# Nanobody variants against a bacterial four helix bundle protein

Target, a bacterial four helix bundle protein: MKESLVYEKSFKFAMRIVNLYKYLCKQKNEYILSKQVLRSGTSIGANVKEALQSQSKKDFLSKINISLKEASEINYWLKLLVATNYIDNNISKDILNECNELNKILTSIVKTTKQNLNKVEN

Starting nanobody (both chains are numbered sequentially): QWQLVESGGGLVQAGGSLRLSCTASGFTFRAILMGWYRQTAGNEREWVAWISSDGSTDYADSVKGRFTISRDNAKNTVYLQMNSLKPEDTAVYYCAADATSDESYIAKAYWGQGTPVTVSS

A model of the two together, with the target as the first chain:
Amino acid sequence: MKESLVYEKSFKFAMRIVNLYKYLCKQKNEYILSKQVLRSGTSIGANVKEALQSQSKKDFLSKINISLKEASEINYWLKLLVATNYIDNNISKDILNECNELNKILTSIVKTTKQNLNKVEN
Amino acid sequence: QWQLVESGGGLVQAGGSLRLSCTASGFTFRAILMGWYRQTAGNEREWVAWISSDGSTDYADSVKGRFTISRDNAKNTVYLQMNSLKPEDTAVYYCAADATSDESYIAKAYWGQGTPVTVSS
Repeated sequence: MKESLVYEKSFKFAMRIVNLYKYLCKQKNEYILSKQVLRSGTSIGANVKEALQSQSKKDFLSKINISLKEASEINYWLKLLVATNYIDNNISKDILNECNELNKILTSIVKTTKQNLNKVEN
Repeated sequence: QWQLVESGGGLVQAGGSLRLSCTASGFTFRAILMGWYRQTAGNEREWVAWISSDGSTDYADSVKGRFTISRDNAKNTVYLQMNSLKPEDTAVYYCAADATSDESYIAKAYWGQGTPVTVSS
């Protein structure tokens, strides 16, 4: 399988999120915030996958921007879970670091793609 | 066009070290994310390590503390330093990159041909 590296990295992150969801459900009996975490955290990779199927720069940027918005949302949920003592800070730091790496990569993709659009117009 | 070319594979005894290299050649290459994967016969490719454009790295649990990924932007090259090698590390090692080019504004995945590594007992 010759998948994109950013997709592979986002899929690994989604696996971490699924495991966090299971932990919250089974060990903390938390079923509401955990669903928000699951949706936003797994949507990052899903939108990356859709972006890689794009036939235009505009559609590609749209899908990557959705992934960035989902990454910001998961950041919020993880911090809330720490602040309310559902997860410890060490677990959250590892997941947040991985999310921040994805944010940096996705931001770089957007920046590079927009620069190409500006170059053509100039 | 540009391509990824791996080198540095070979036969080594358990406990030994190897350094793999992967060089991008051709037109302007704007790598966003580069990495190493490995594959044994009959199995899917396994992720080993990534390095991003800002130098951030990540490793599979099976290689943490033993393998180090690095890049030399001036030479357009990524390296995998493999220490304390085990027979379980025997595989074909592939270099991969997500990159844009002057011909493509959408990031594409590029893969090398692979370099075999054999770690004997």

All structures and binding outcomes here are computed predictions, not measurements.

## CDR contacts across the target's helices

Problem: Binder S52 (CDR2) grazes target I105, and binder A107 (CDR3) grazes target L52. Would S52T/A107I be a step backward?

Solution: No, a predicted step forward, and this variant becomes the parent sequence. In a shifted pose, T52 meets target S108, while I107 packs against target L52 and F60 and forms a backbone hydrogen bond with L52. Added hydrophobic packing may help, but neither mutation is tested alone.

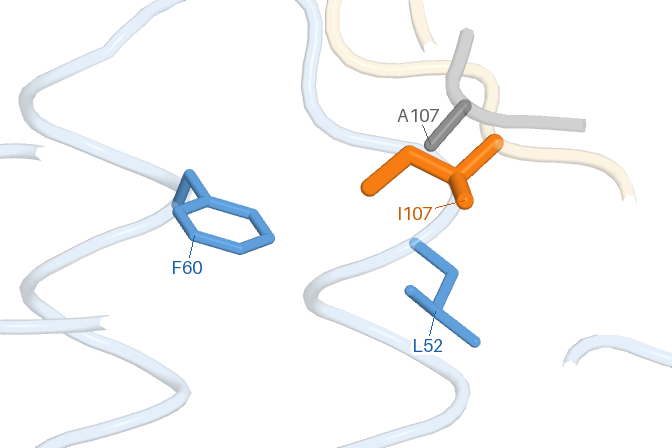
A107I beside target L52 and F60, with the old binder overlaid on the new pose (old side chain gray, new orange, target blue). Each close-up shows one of several predicted models, with close polar atoms joined by dashes; the text goes by what most predictions agree on, which may be fewer bonds.

Problem: Binder W50 (CDR2) rests against target L5, K9 and I105. Weaker or stronger: the binder with W50Y?

Solution: Weaker, by prediction. The pose moves, and Y50 hydrogen-bonds to target E101 but loses L5. Tryptophan's larger ring probably covers this patch better, and W50 stays.

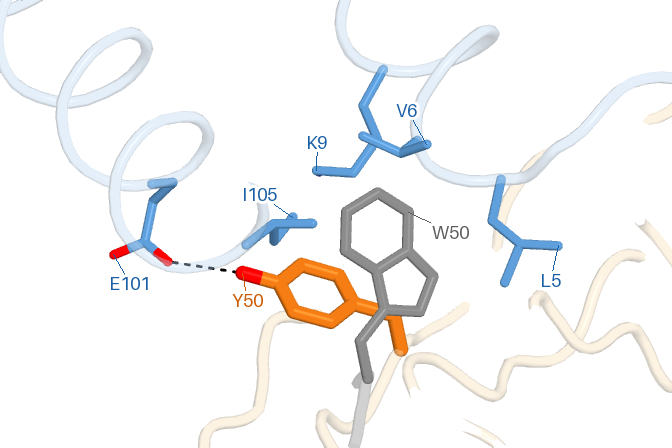
W50Y among target L5, V6, K9, E101 and I105.

Problem: Binder A31 (CDR1) has no consistent target contact. True or false: A31I strengthens binding.

Solution: True, predicted binding improves, and A31I joins the parent sequence. I31 also lacks a consistent partner, so its contacts do not explain the gain, though binder D58 now touches target K104.

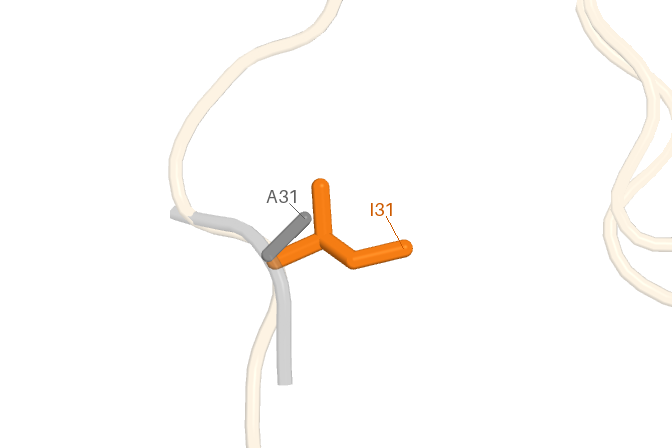
A31I, with no target residue near enough to draw.

Problem: In CDR3, binder A96 touches target L5, and I107 touches target L52 and F60. Say what A96V/I107F does to the interaction.

Solution: Nothing notable; the modelled interaction holds, and the parent sequence is unchanged. Both new residues keep the same partners, suggesting room for larger hydrophobic groups without clear benefit.

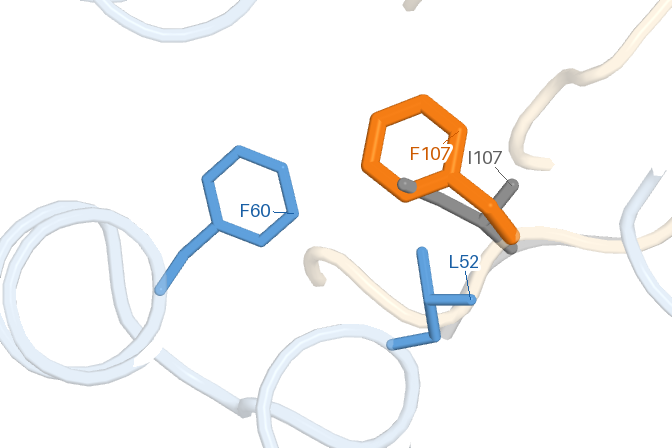
I107F beside target L52 and F60.

## The target's N-terminal end and CDR2

Problem: Binder D98 (CDR3) hydrogen-bonds to target S4 and the backbone of L5 and V6. Can you explain how D98M affects recognition of the target?

Solution: Predicted recognition suffers greatly, and the variant is dropped. No reliable pose emerges. Aspartate probably caps the start of the target helix by accepting backbone hydrogen bonds, a role methionine fills poorly.

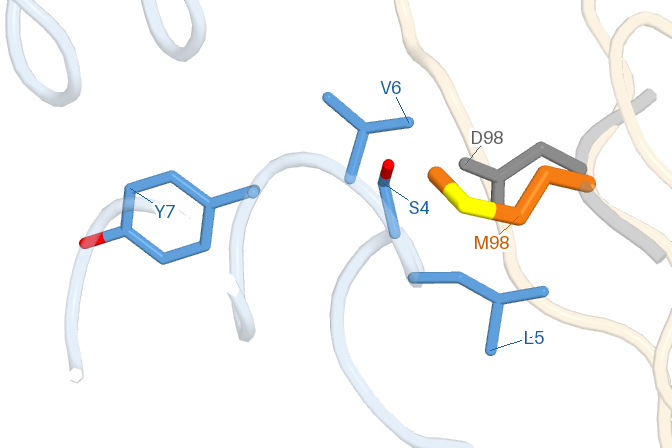
D98M overlaid on the earlier pose, near target S4, L5, V6 and Y7.

Problem: Binder D54 (CDR2) forms a salt bridge with target K111, while D98 holds target S4, L5 and V6. Would D54K/D98E be a step backward?

Solution: Yes, predicted binding worsens sharply, so both aspartates stay. E98 keeps the hydrogen bonds, but K54 has no stable partner and the pose changes. Charge reversal near target K111 and glutamate's extra length could each contribute.

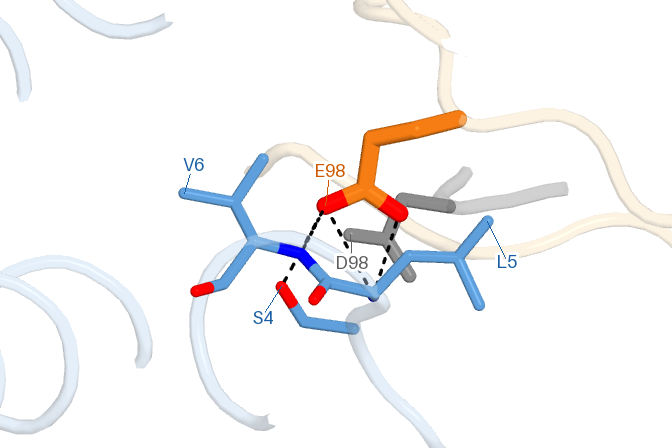
D98E beside target S4, L5 and V6.

Problem: Binder S56 (CDR2) only brushes target S108. Weaker or stronger: the binder with S56V?

Solution: Stronger in the prediction, and S56V enters the parent sequence. V56 packs against target K104 and S108, so its branched, nonpolar side chain probably fills space that serine leaves open.

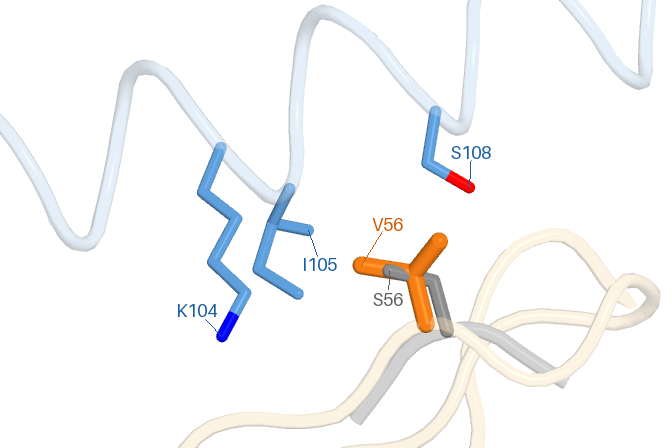
S56V beside target K104, I105 and S108.

## The target's tail and the surrounding loop contacts

Problem: In the current parent sequence, binder I31 touches target V120 and forms a backbone hydrogen bond with target N118. True or false: I31Q strengthens binding.

Solution: False; computed binding gets much weaker, and I31 stays. Q31 makes no lasting contact, and binder F29 loses its backbone bond to target V120. A hydrophobic residue here may help hold the target's tail alongside CDR1.

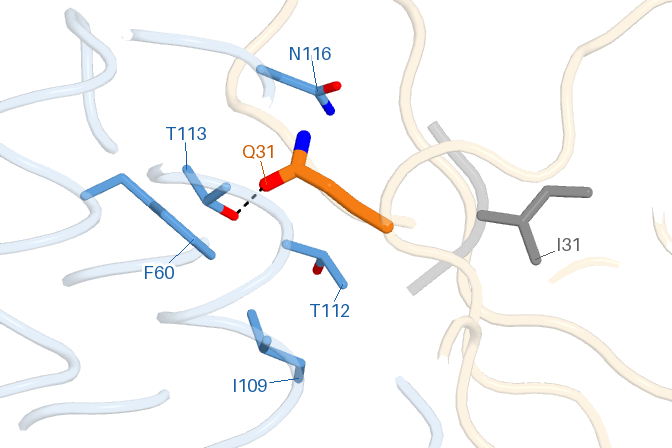
I31Q with target F60, I109, T112, T113 and N116, the old binder overlaid on the new pose.

Problem: Binder L33 (CDR1) contacts target I105, and A109 (CDR3) contacts target S4 and L5. Say what L33A/A109E does to the interaction.

Solution: It greatly loosens the predicted interaction and is discarded. With no dependable pose, the cause is uncertain: alanine may remove useful packing, glutamate may crowd a small site with charge, or both.

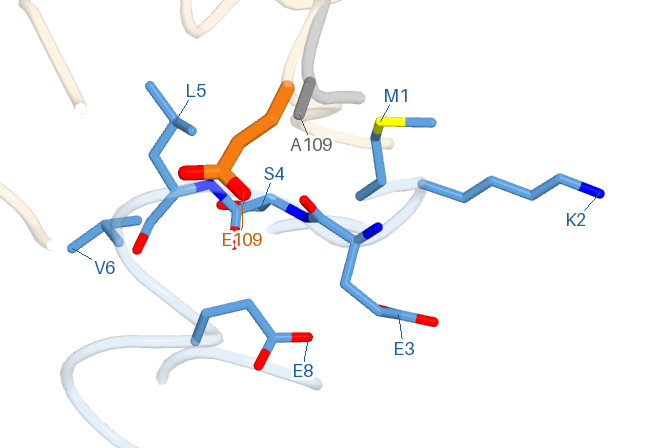
A109E overlaid on the earlier pose, near target M1 through V6 and E8.

Problem: Binder D54 engages target S108, K111 and T112, while I107 sits against target L52 and F60. Can you help me understand the effect of D54W/I107L on recognition?

Solution: Modelled recognition suffers badly, so the parent sequence stands. W54 lies along the helix and hydrogen-bonds to target T112, but forfeits the K111 salt bridge. L107 loses target F60 and the backbone bond to L52. The pose shifts and CDR1 loses its backbone bonds to the tail, so several losses may add up.

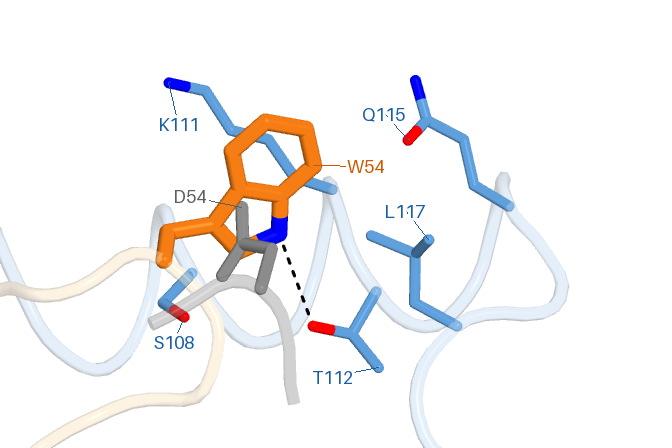
D54W among target S108, K111, T112, Q115 and L117.

Problem: Binder T28 (CDR1) skims target V120 and N122. Would T28Y be a step backward?

Solution: Yes, predicted binding worsens, and T28 stays. Y28 still only skims those residues. Binder F27 gains a hydrogen bond to target N122 while T52 loses contact with target I105, leaving no clear explanation.

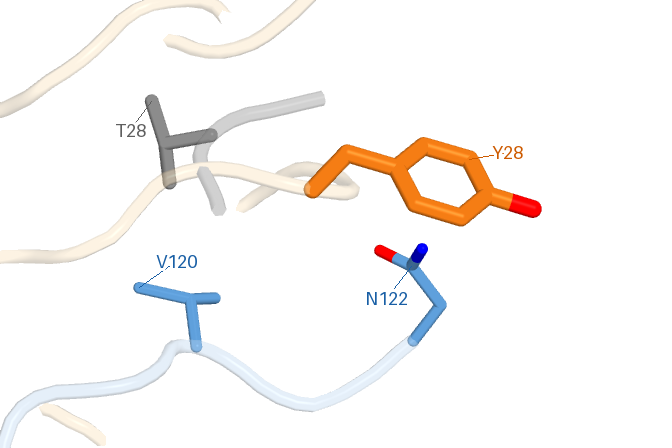
T28Y near target V120 and N122.

Problem: Binder I32 (CDR1) leans on target I109, and D98 bonds to target S4, L5 and V6. Weaker or stronger: the binder with I32L/D98E?

Solution: Much weaker, as computed, and neither mutation is kept. Both residues retain their partners, yet binder F29 and I31 lose their backbone bonds to the tail. Small changes in shape may displace neighbouring contacts, though the blame cannot be assigned to either mutation.

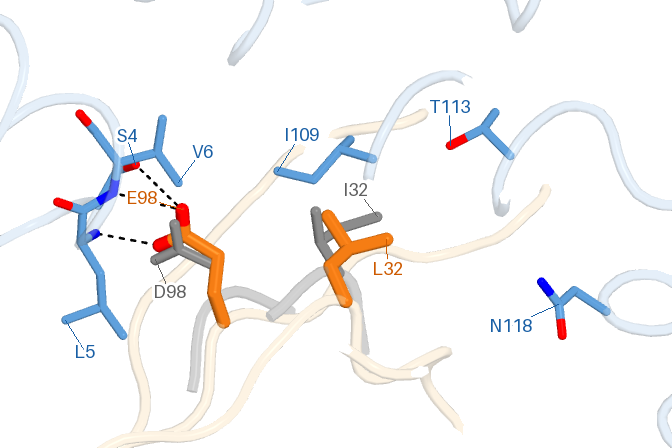
I32L/D98E with target S4, L5, V6, I109, T113 and N118.

## CDR2 and CDR3 packing

Problem: In CDR2, binder S53 touches target N118, and D58 lies against the likewise negative target E101. True or false: S53T/D58I strengthens binding.

Solution: True, binding is predicted to improve, and both mutations join the parent sequence. T53 reaches target T112, L117 and N118, while I58 nestles among target K9, E101, K104 and I105. Broader packing and relief of charge repulsion plausibly explain the pair's gain.

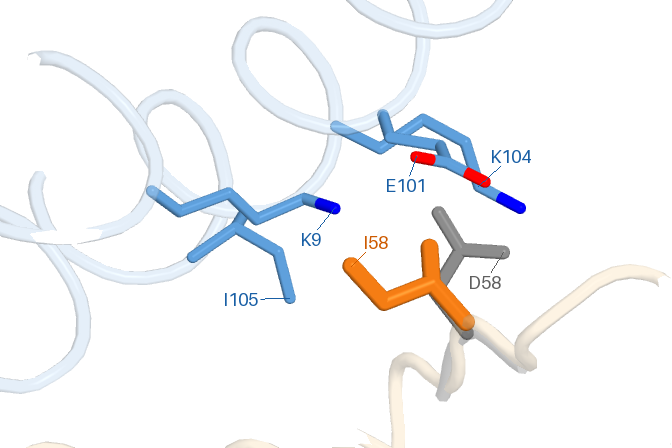
D58I among target K9, E101, K104 and I105.

Problem: Binder Y105 (CDR3) lies against target S54, S56, K57, F60 and T113. Say what Y105T does to the interaction.

Solution: It loosens the modelled interaction, so Y105 stays. T105 offers only a hydrogen bond to the backbone of target S54 and is probably too small to replace the ring's packing.

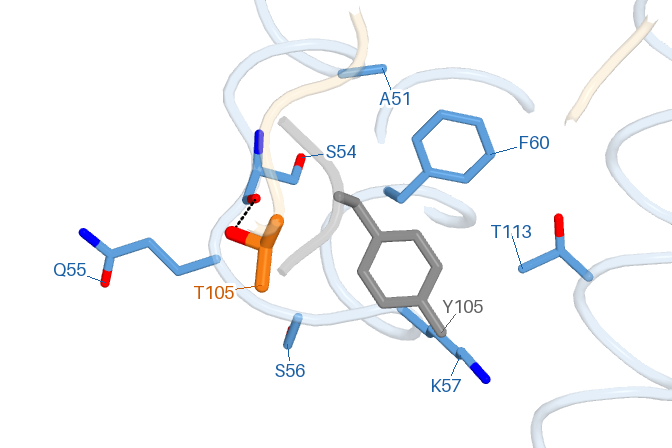
Y105T near target S54, S56, K57, F60 and T113.

Problem: Binder V56 contacts target K104 and S108, and D98 holds target S4, L5 and V6. How does V56N/D98H affect recognition?

Solution: Predicted recognition suffers severely, and the variant is set aside. The pose changes, and neither new residue keeps a regular contact. Losing both valine's packing and aspartate's hydrogen bonds is a likely cause.

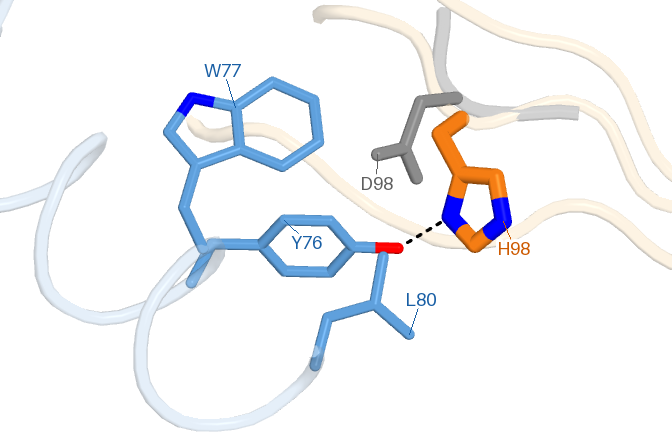
D98H with target Y76, W77 and L80, the old binder overlaid on the new pose.

Problem: Binder I107 packs against target L52 and F60, with a backbone bond to L52. Would I107L alone be a step backward?

Solution: Yes, computed binding worsens, and I107 stays. L107 touches target S4 and L52 but loses F60 and the backbone bond. Phenylalanine keeps both in the earlier variant, so shape seems to matter as well as hydrophobicity.

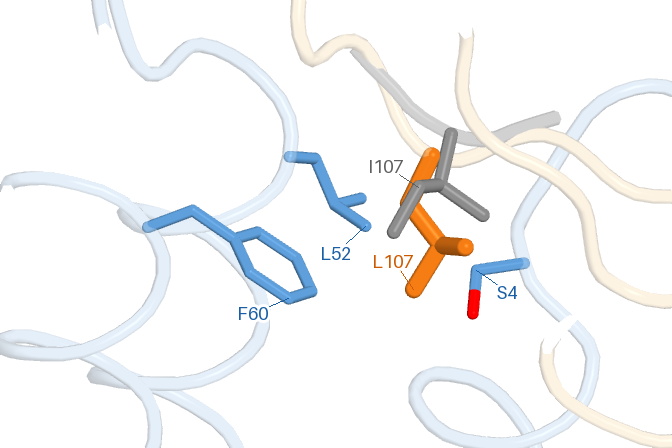
I107L beside target S4, L52 and F60.

## The whole interface

The best design carries A31I/S52T/S53T/S56V/D58I/A107I. Its interface is confidently modelled, and it is predicted to bind far better than the starting nanobody.

Final sequence: QWQLVESGGGLVQAGGSLRLSCTASGFTFRIILMGWYRQTAGNEREWVAWITTDGVTIYADSVKGRFTISRDNAKNTVYLQMNSLKPEDTAVYYCAADATSDESYIIKAYWGQGTPVTVSS

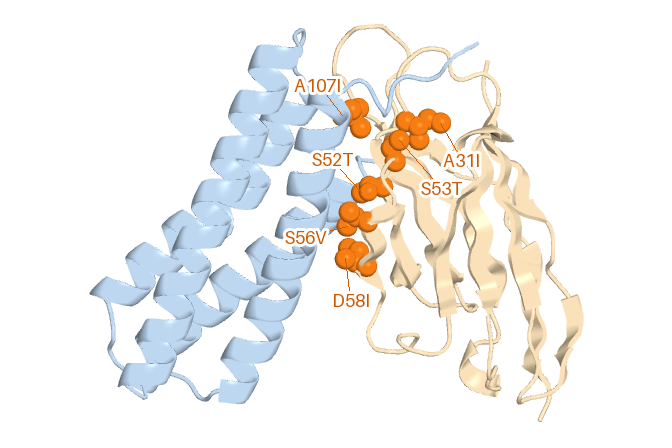
The final complex, with the target pale blue, the binder pale orange and mutated side chains as orange spheres.

The predictions favor aspartate at binder position 98, facing target S4, L5 and V6, with the broad ring of binder W50 nearby. Along the target's last helix, they favor compact, branched CDR2 residues (T52, T53, V56 and I58), with D54 paired to target K111. Around target L52 and F60, the binder is best served by aromatic Y105 and by I107, while hydrophobic I31 appears to support backbone pairing with the tail.

They disfavor smaller side chains at binder positions 50 and 105, glutamine at 31, tyrosine at 28, leucine at 107 and the L33A/A109E pair. Every variant replacing D54 or D98 is predicted to bind far worse, although only D98M isolates one of them.